The site on this target, a bacterial DUF3467 domain-containing protein, posed two chemical problems at once. An extended stretch rich in glutamate offered charged side chains and backbone groups in need of hydrogen-bond partners, and it ran on into a flexible, glycine-rich loop. Nearby, a helix mixed arginine and tyrosine with aliphatic side chains, so a binder had to suit both polar and greasy surfaces.

Target sequence: MAKNRNEEEQVEETRTQGEGPRINWDQTKMKTTYANVCNVSSTREEVSVLFGTNQSVNVAQNGITVELTDRIILNPYAAKRLTHILSGVLQQYEAAFGPLPID

Starting design: SVSLEAVKNGLINNGVSELTAQAIKDALEKDNATYAEARVKISDDIIEYYYVYIDPDKEGKGYDIELIIKTVDKDGDEDIFHTPFFVKKQ

Folding the sequences together gives this model.
């Protein structure tokens, strides 16, 4: 069973010489998708994020149809890291443009 | 020059622990550097590598900070996350 993140955290080494990994952001296959619906779930091994758009065409069928366009699968550590990154980006957004009141 | 306390606070806001953020700040300050890396034992099973770059903004209003986090588990599986943030000039 994996231990708690903060149980024995210790900084083993720091360096200021050299350069870390290079990231090449290759956008040649990137596409842009608008989504206003999100469905998130997890198993022990995977977090699944579904993105889609609300389609209200099926009112007569007593339901709302969502067109799902993308599924992103992250391991749980990656999903937790993404949560922190989103939080940081939104903190800077609110500092610049004011709070987002969604309680 | 860049405020290293502001850099530390930006690291914390992006999910870096206080302990690790302080160690990175200390390394940058000790060597008067614009790059630092840290290897951090999270648990017996997880090692994380932090890479921080400080570059002046092209408009002269502050500094662009790049944070890269690589997480390695005991099976050797790696995850890499990158997030930039900005620190205003004092």
């Amino acid at each position: 069973m994996a231990k708690n993140r903060n149980e024995e955290e210790q900084v083993e080494e720091t360096r200021t010489q050299g350069e870390g990994p290079r990231i090449n952001w290759d956008q040649t296959k990137m596409k842009t998708t608008y989504a206003n619906v999100c469905n998130v779930s997890s198993t022990r091994e995977e977090v699944s994020v579904l993105f889609g758009t609300n389609q209200s065409v099926n009112v007569a069928q007593n339901g709302i149809t969502v067109e799902l366009t993308d599924r992103i699968i992250l391991n749980p550590y990656a999903a937790k890291r993404l949560t922190h990154i989103l939080s940081g980006v939104l903190q800077q957004y609110e500092a610049a443009f004011g709070p987002l009141p969604i309680d | 020059s860049v405020s290293l306390e502001a850099v530390k606070n930006g690291l914390i806001n992006n999910g870096v622990s206080e302990l690790t953020a302080q160690a990175i700040k200390d390394a940058l300050e000790k060597d008067n550097a614009t790059y630092a890396e840290a290897r951090v034992k999270i648990s017996d099973d997880i090692i994380e590598y932090y890479y921080v770059y400080i570059d002046p903004d092209k408009e002269g209003k502050g500094y662009d900070i790049e944070l890269i986090i690589k997480t390695v588990d005991k099976d050797g599986d790696e995850d890499i996350f990158h997030t930039p943030f900005f620190v205003k000039k004092q």

The starting design, a 90-residue minibinder, laid its first strand along the target's residues 10 to 15 and set its later strands against the loop and helix. All structures and changes in binding described here were computed, and none was measured.

## Mutant 1: position 37

Proline in place of the binder's Glu37 was predicted to weaken binding. The glutamate, in the first strand, had paired its backbone with that of target Arg15 and rested against that residue. The mutant could not be placed on the target with confidence. Proline lacks an amide hydrogen and distorts strands, which probably disrupted the pairing.

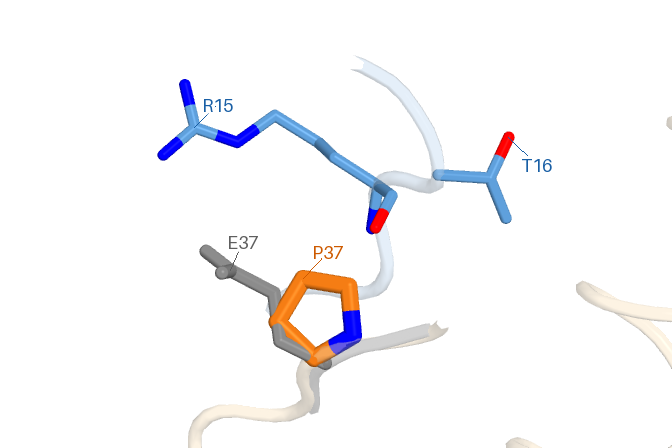
Proline in place of Glu37 near Arg15 and Thr16, with the old side chain gray, the new one orange and target residues blue. Each close-up shows one of several predicted models, with close polar atoms joined by dashes; only those that persist from model to model count as bonds in the text.

## Mutant 2: position 19

Lysine in place of Leu19, in the binder's second helix, was predicted to be tolerated, without any gain. Leucine had lain against target Glu9 and Val11. Lysine kept the Val11 contact and hydrogen-bonded to the Glu9 backbone, apparently an even trade. The working design kept leucine.

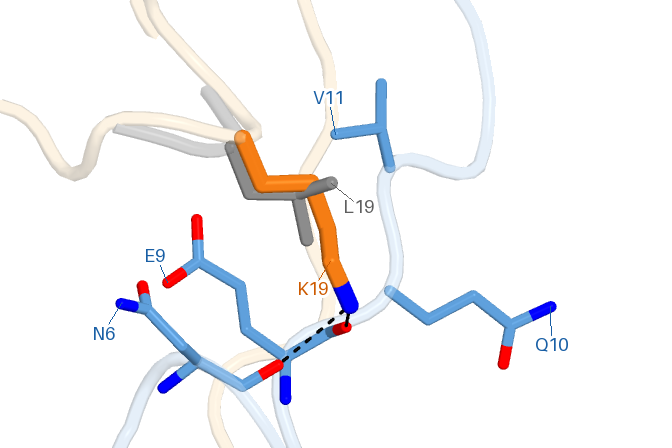
Lysine in place of Leu19, with target Glu9, Gln10 and Val11.

## Mutant 3: position 37

With glutamine in place of Glu37, predicted binding was essentially unchanged, and the mutation was not retained. Glutamine preserved both the backbone pairing and the packing with target Arg15. Set beside the proline mutant, this suggested that an intact strand mattered more here than a negative charge.

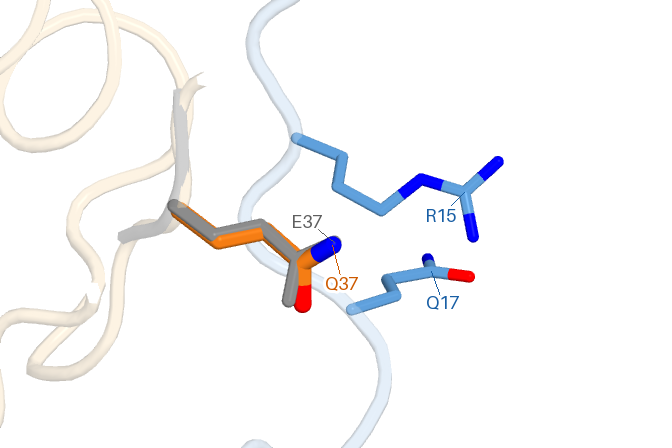
Glutamine in place of Glu37, with target Arg15 and Gln17.

## Mutant 4: positions 36 and 50

Leucine in place of Ala36, with glutamate in place of Tyr50, gave a far poorer predicted binder. In the binder's first strand, Ala36 had only grazed target Arg15 and Thr16, while Tyr50, in the second, had hydrogen-bonded to target Arg5. No reliable arrangement of the complex emerged. Crowding at 36 or loss of the aromatic ring could each have been responsible.

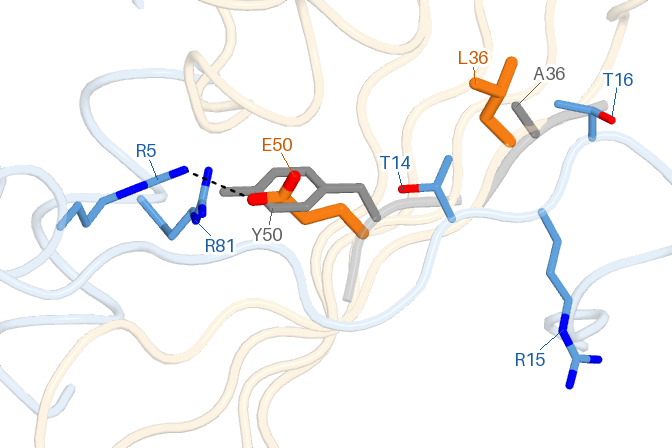
Leucine in place of Ala36 and glutamate in place of Tyr50, with target Arg5, Arg15, Thr16 and Arg81.

## Mutant 5: positions 48 and 53

Aspartate in place of Glu48 and lysine in place of Tyr53, both in the binder's second strand, were together predicted to strengthen binding. Glu48 had formed salt bridges with target Arg5 and Arg81, and the shorter aspartate kept only the latter. Lysine gave up the tyrosine's hydrogen bond to the target's Gly20 backbone, while binder Tyr35 gained contact with target Gln17. These contacts did not readily explain the gain, and neither mutation could be credited alone. Both entered the working design.

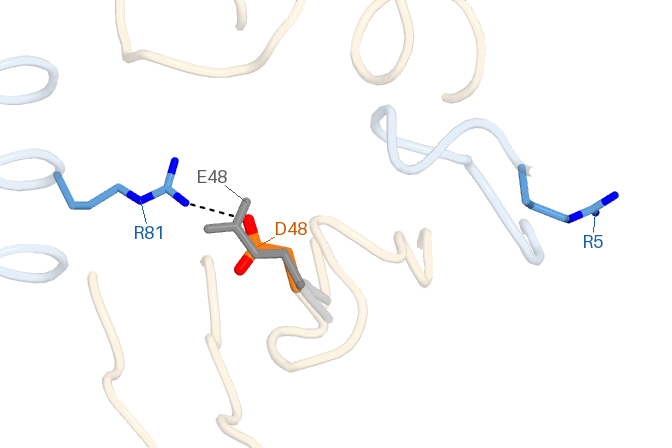
Aspartate in place of Glu48, with target Arg5 and Arg81.

## Mutant 6: position 84

Valine in place of the binder's Pro84 was predicted to be advantageous and was carried forward. Neither residue made steady contact with the target, so the benefit was presumably indirect. Valine suits strands and restores the amide hydrogen that proline lacks, and it may have steadied the fourth strand, which faced the target helix.

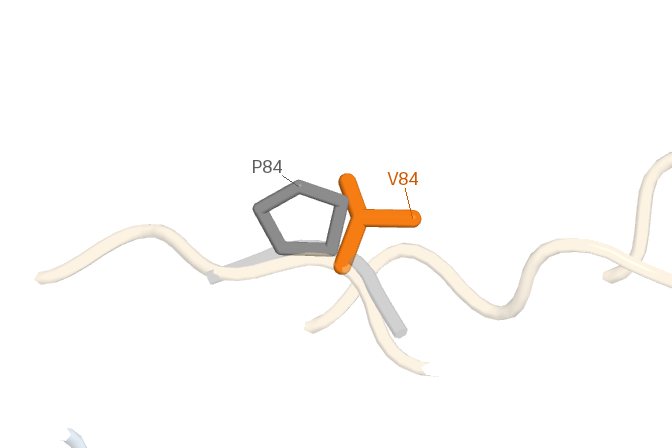
Valine in place of Pro84, with no target residue near enough to be drawn.

## Mutant 7: positions 28 and 83

Threonine in place of Leu28, combined with isoleucine in place of Thr83, was expected to hurt binding badly. Yet the contacts hardly moved. Binder position 28 still skimmed target Thr16 and position 83 still lay on target Ile85, although binder Tyr35 slipped off Thr16. So small a change left the penalty unexplained; one possibility was that threonine, a poor helix former, unsettled the binder's second helix.

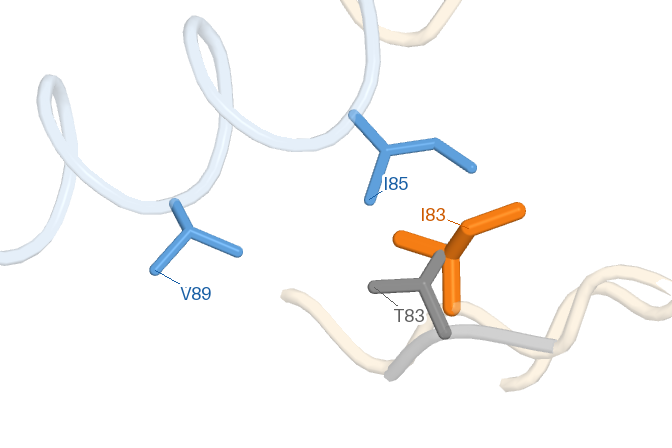
Isoleucine in place of Thr83, with target Ile85 and Val89.

## Mutant 8: positions 38 and 39

Leucine in place of Ala38 and glycine in place of Arg39 were predicted to weaken binding greatly. Leucine reached target Val11 and Thr14, where alanine had made only glancing contact with Glu13 and Thr14. Glycine kept the backbone pairing with target Glu12 but lost the arginine's salt bridge to it and the pairing with Glu13. Added packing apparently could not make up for a looser first strand, though the mutations were not separated.

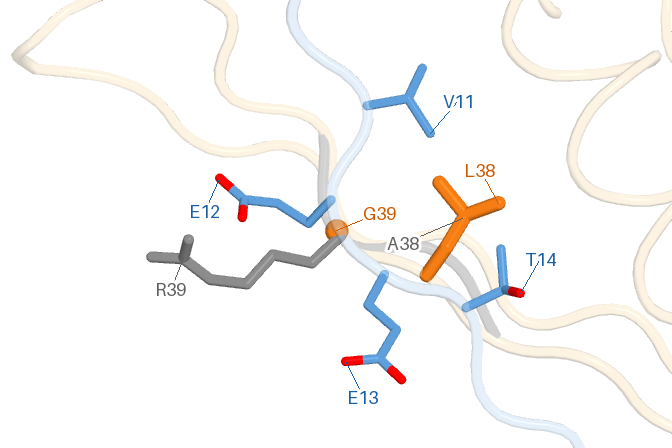
Leucine in place of Ala38 and glycine in place of Arg39, with target Val11, Glu12, Glu13 and Thr14.

## Mutant 9: positions 27 and 37

The mutant with leucine in place of Ala27 and valine in place of Glu37 was a poorer predicted binder. Leucine extended from the binder's second helix onto target Thr14, Arg15 and Thr16, and valine kept the backbone pairing with Arg15 while packing against it. Binder Ile46 picked up target Arg5, but binder Tyr35 lost target Thr16, Gln17 and Gly18. The new bulk may have pushed the loop away from that tyrosine.

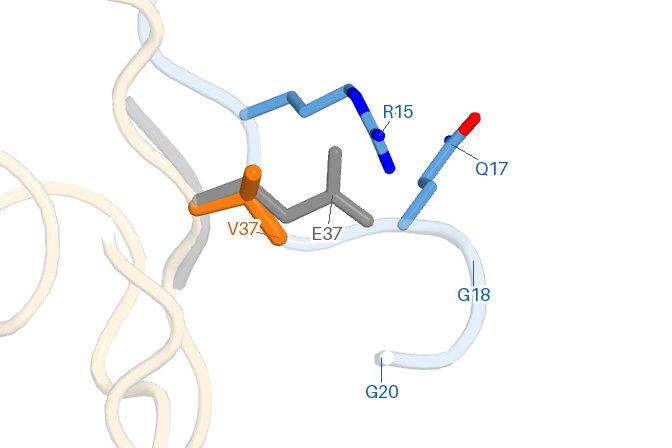
Valine in place of Glu37, with target Arg15, Gln17, Gly18 and Gly20.

## Mutant 10: position 19

Lysine in place of Leu19, now on the updated working design, made no appreciable difference to predicted binding and was not kept. It again hydrogen-bonded to the backbone of target Glu9, this time giving up the leucine's packing on both Glu9 and Val11. The position seemed to accept either a greasy or a polar contact.

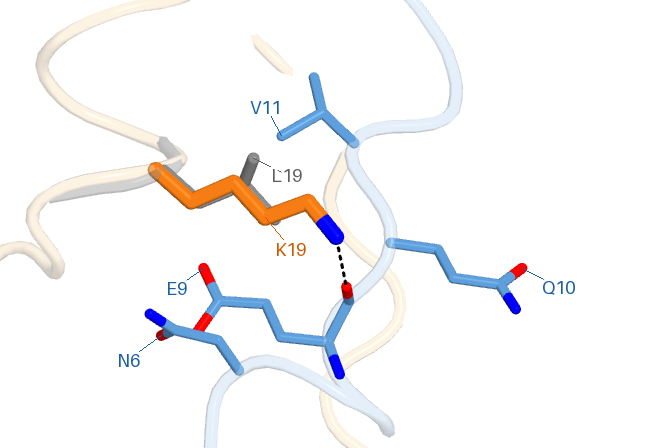
Lysine in place of Leu19, beside target Asn6, Glu9, Gln10 and Val11.

## Mutant 11: positions 14 and 36

Aspartate in place of Asn14, with proline in place of Ala36, was predicted to be severely damaging. Asn14, in the binder's first helix, had sat at the fringe of target His84, Ile85 and Gly88, and Ala36 had brushed target Arg15 and Thr16. The mutant had no dependable binding geometry. Proline may have broken the first strand, as suspected at 37, but a new charge beside the target helix could also have contributed.

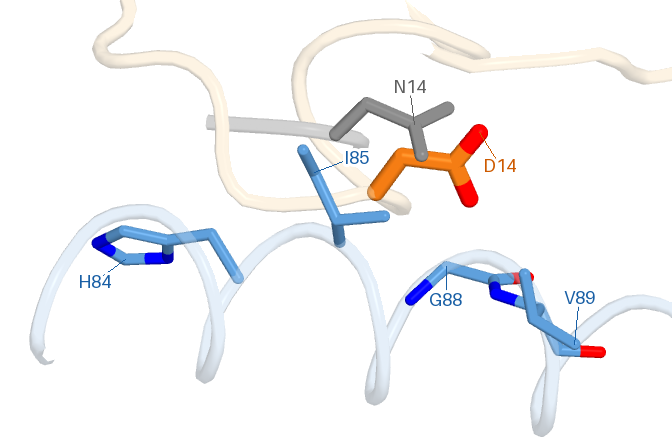
Aspartate in place of Asn14, laid onto the earlier design's pose, with target His84, Ile85, Gly88 and Val89.

## Mutant 12: positions 15 and 37

Predicted binding was much weaker with alanine in place of Gly15 and lysine in place of Glu37. Both binder positions kept their backbone hydrogen bonds, to target Arg81 and Arg15 respectively. Alanine even added contact with target His84, and binder His82 gained target Ile23. The contacts therefore did not account for the loss. Lysine may have been repelled by Arg15, or the binder's loop may have needed a conformation open only to glycine.

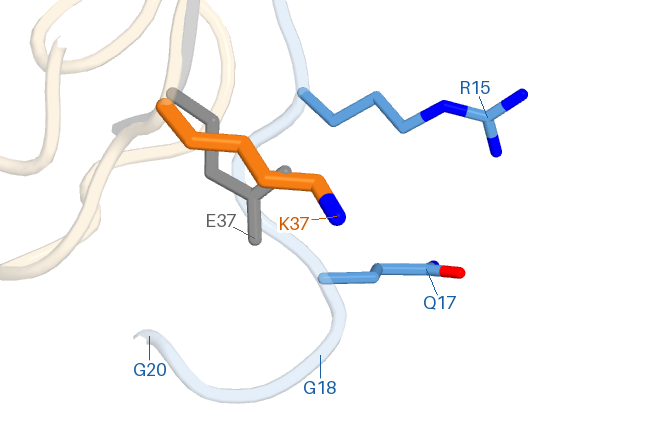
Lysine in place of Glu37, with target Arg15, Gln17, Gly18 and Gly20.

## Mutant 13: positions 19 and 73

Lysine in place of Leu19, together with tyrosine in place of Asp73, gave a better predicted binder, which became the working design. Lysine once more exchanged packing for a hydrogen bond to the target's Glu9 backbone. In the binder's third strand, Asp73 had made no lasting target contact, whereas tyrosine hydrogen-bonded to target Asn75 and packed against target Tyr77. Binder Phe81 lost contact with target Ile85. Since lysine alone had been neutral, the tyrosine, offering both a ring and a hydroxyl, was the likelier source of the gain.

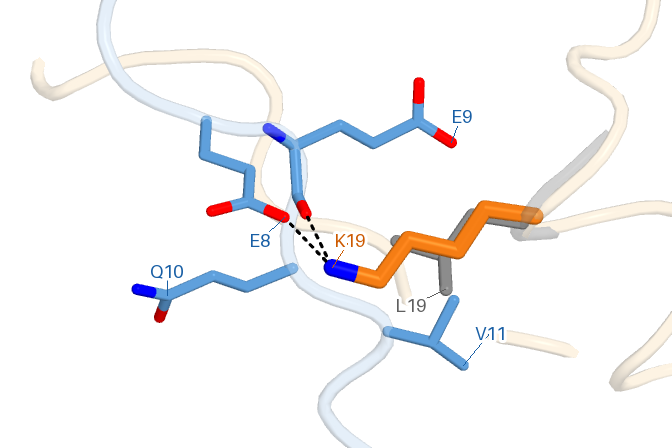
Lysine in place of Leu19, with target Glu8, Glu9, Gln10 and Val11.

## Mutant 14: positions 19 and 33

Asparagine in place of Lys19 and leucine in place of Ala33 were expected to hurt binding. The shorter asparagine lost the hydrogen bond to the target's Glu9 backbone and scarcely reached Glu9 or Val11. Leucine, in a binder loop, lay on target Thr16 as alanine had, but binder Asp31 no longer packed there. Too little reach at 19 and too much bulk at 33 were both plausible causes.

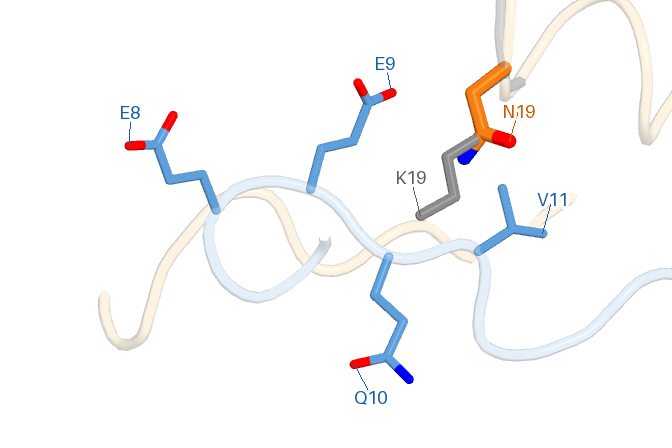
Asparagine in place of Lys19, with target Glu9 and Val11.

## Mutant 15: position 38

On its own, arginine in place of Ala38 was predicted to be damaging. Arginine hydrogen-bonded to and lay against target Thr14, which alanine had hardly reached. However, binder Ser17, Lys19 and Thr20 all lost their hydrogen bonds to target Glu9. The long side chain probably displaced the target's extended stretch, gaining a local contact at the expense of an anchor farther along.

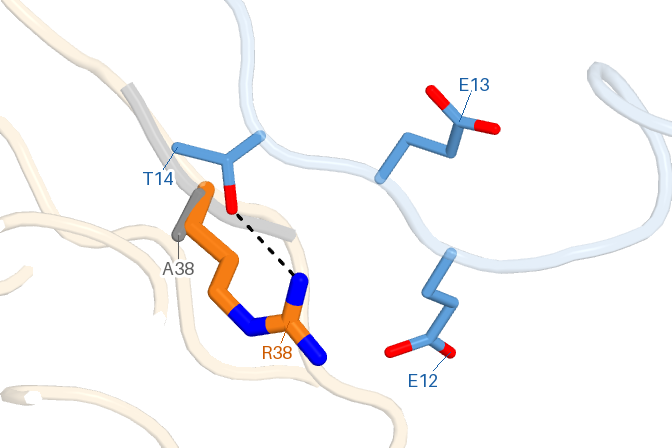
Arginine in place of Ala38, with target Glu12, Glu13 and Thr14.

## Mutant 16: positions 38 and 44

Histidine in place of Ala38, with glutamate in place of Asp44, was predicted to weaken binding. Histidine packed against target Glu12 and hydrogen-bonded to target Thr14. Binder Lys19 formed a salt bridge with Glu12, and binder Ala27 and Val40 also gained contacts. But the hydrogen bonds to target Glu9 vanished, as with arginine, again pointing to bulk at 38. In the binder's loop, glutamate escaped the like charge of target Glu7 but forfeited the backbone hydrogen bond to it.

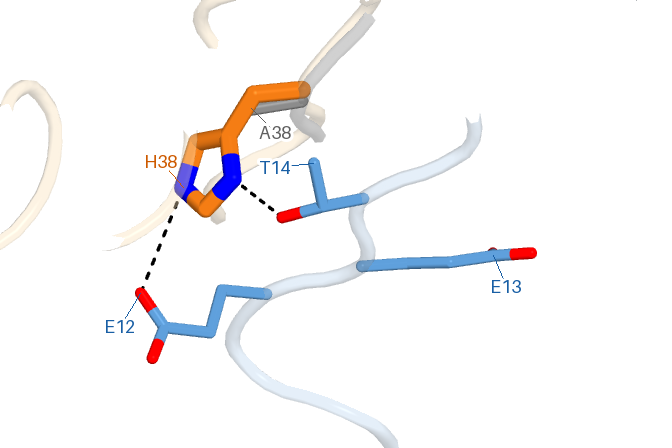
Histidine in place of Ala38, with target Glu12, Glu13 and Thr14.

## Mutant 17: positions 33 and 48

Tyrosine in place of Ala33 and tryptophan in place of Asp48 made for a poorer predicted binder. Tyrosine lost the alanine's contact with target Thr16. Tryptophan still lay against target Tyr77 but lacked the aspartate's hydrogen bond to it and salt bridge with target Arg81. Binder Thr71 and Asp79 also let go of target Tyr77 and Asn75, respectively. A large ring seemed a poor substitute for a compact acid, though the tyrosine may have shared the blame.

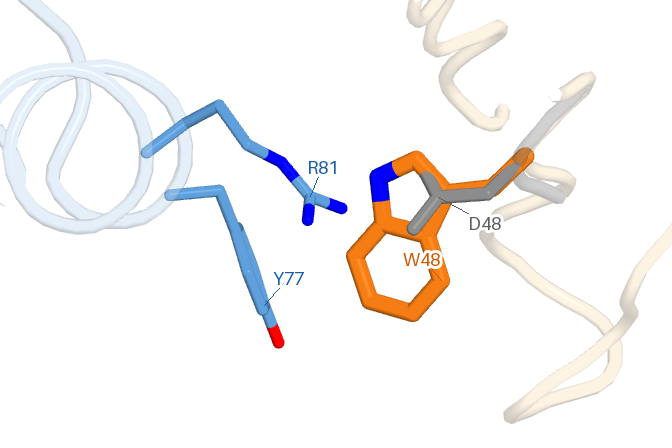
Tryptophan in place of Asp48, with target Tyr77 and Arg81.

## Mutant 18: positions 33 and 81

Tyrosine in place of Ala33, paired with glutamate in place of Phe81, was predicted to be highly damaging. Tyrosine again left target Thr16. The binder's phenylalanine had nestled among target Ala78, Arg81 and Leu82, whereas glutamate touched Arg81 and Ile85 without forming a salt bridge. Binder Tyr35 and Ile46 also lost packing on target Gly20 and Tyr77, respectively. The steeper fall than in the previous mutant suggested a high cost for putting charge on this largely nonpolar patch.

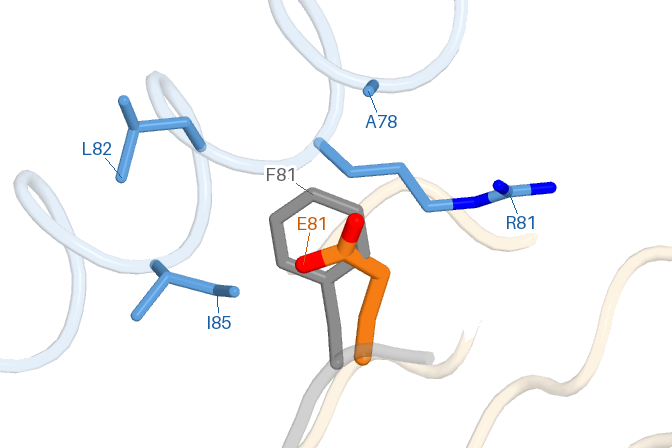
Glutamate in place of Phe81, with target Ala78, Arg81, Leu82 and Ile85.

## Mutant 19: positions 17 and 51

Asparagine in place of Ser17 and serine in place of Tyr51 were expected to hurt binding. In the binder's loop, asparagine touched target Glu9 without making the serine's hydrogen bond, and binder Lys19 lost its bond there too. Serine at 51 was too small to cover target Gly20 and Pro21 as the tyrosine ring had. Either loss could have explained the outcome.

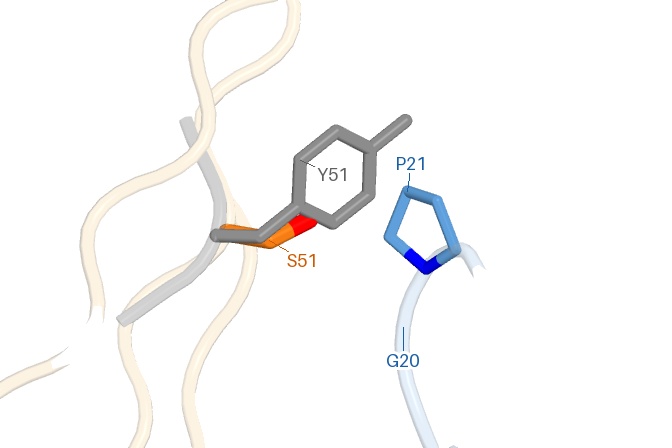
Serine in place of Tyr51, with target Gly20 and Pro21.

## The resulting design

Mutant 13 was the best design overall, a far better predicted binder than the start, with a confidently modelled interface. It carried Lys19, Asp48, Lys53, Tyr73 and Val84.

Final sequence: SVSLEAVKNGLINNGVSEKTAQAIKDALEKDNATYAEARVKISDDIIDYYYVKIDPDKEGKGYDIELIIKTVYKDGDEDIFHTVFFVKKQ

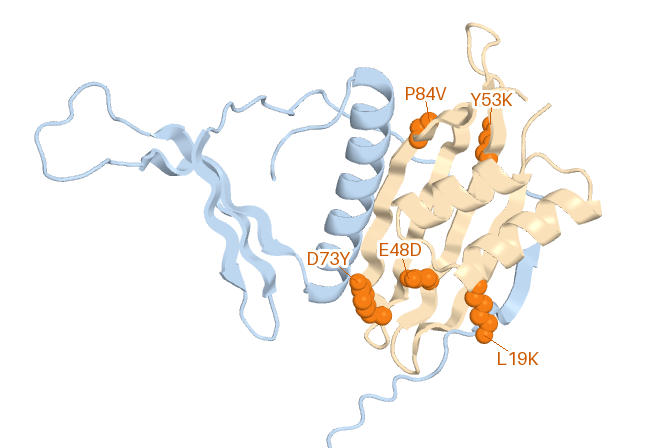
The whole final complex, with the target pale blue, the binder pale orange and side chains that differ from the start as orange spheres.

## What the target wanted

Along the target's extended stretch, the predictions favored an unbroken binder strand, with backbone pairing at 37, 39 and 41 and Arg39 facing target Glu12. Glutamate or glutamine served at binder position 37, while every larger residue tried at 38 fared worse than alanine. Binder Ser17 and Thr20 supplied hydrogen bonds to target Glu9, and either leucine or lysine suited 19. Against the target's glycine-rich loop, the better predicted binders kept the flat rings of Tyr35 and Tyr51, with a small residue at 33.

At the target helix, the predictions favored a short acid at binder position 48 for target Arg81 and Tyr77, tyrosine at 73 for target Asn75 and Tyr77, and a nonpolar ring at 81 for target Ala78 and Leu82. These preferences were inferred from paired mutations, whereas strand-friendly valine at 84 helped on its own. The features to avoid were proline in the pairing strand, charge on the nonpolar patch, and bulk that won new contacts while dislodging the hydrogen bonds to target Glu9.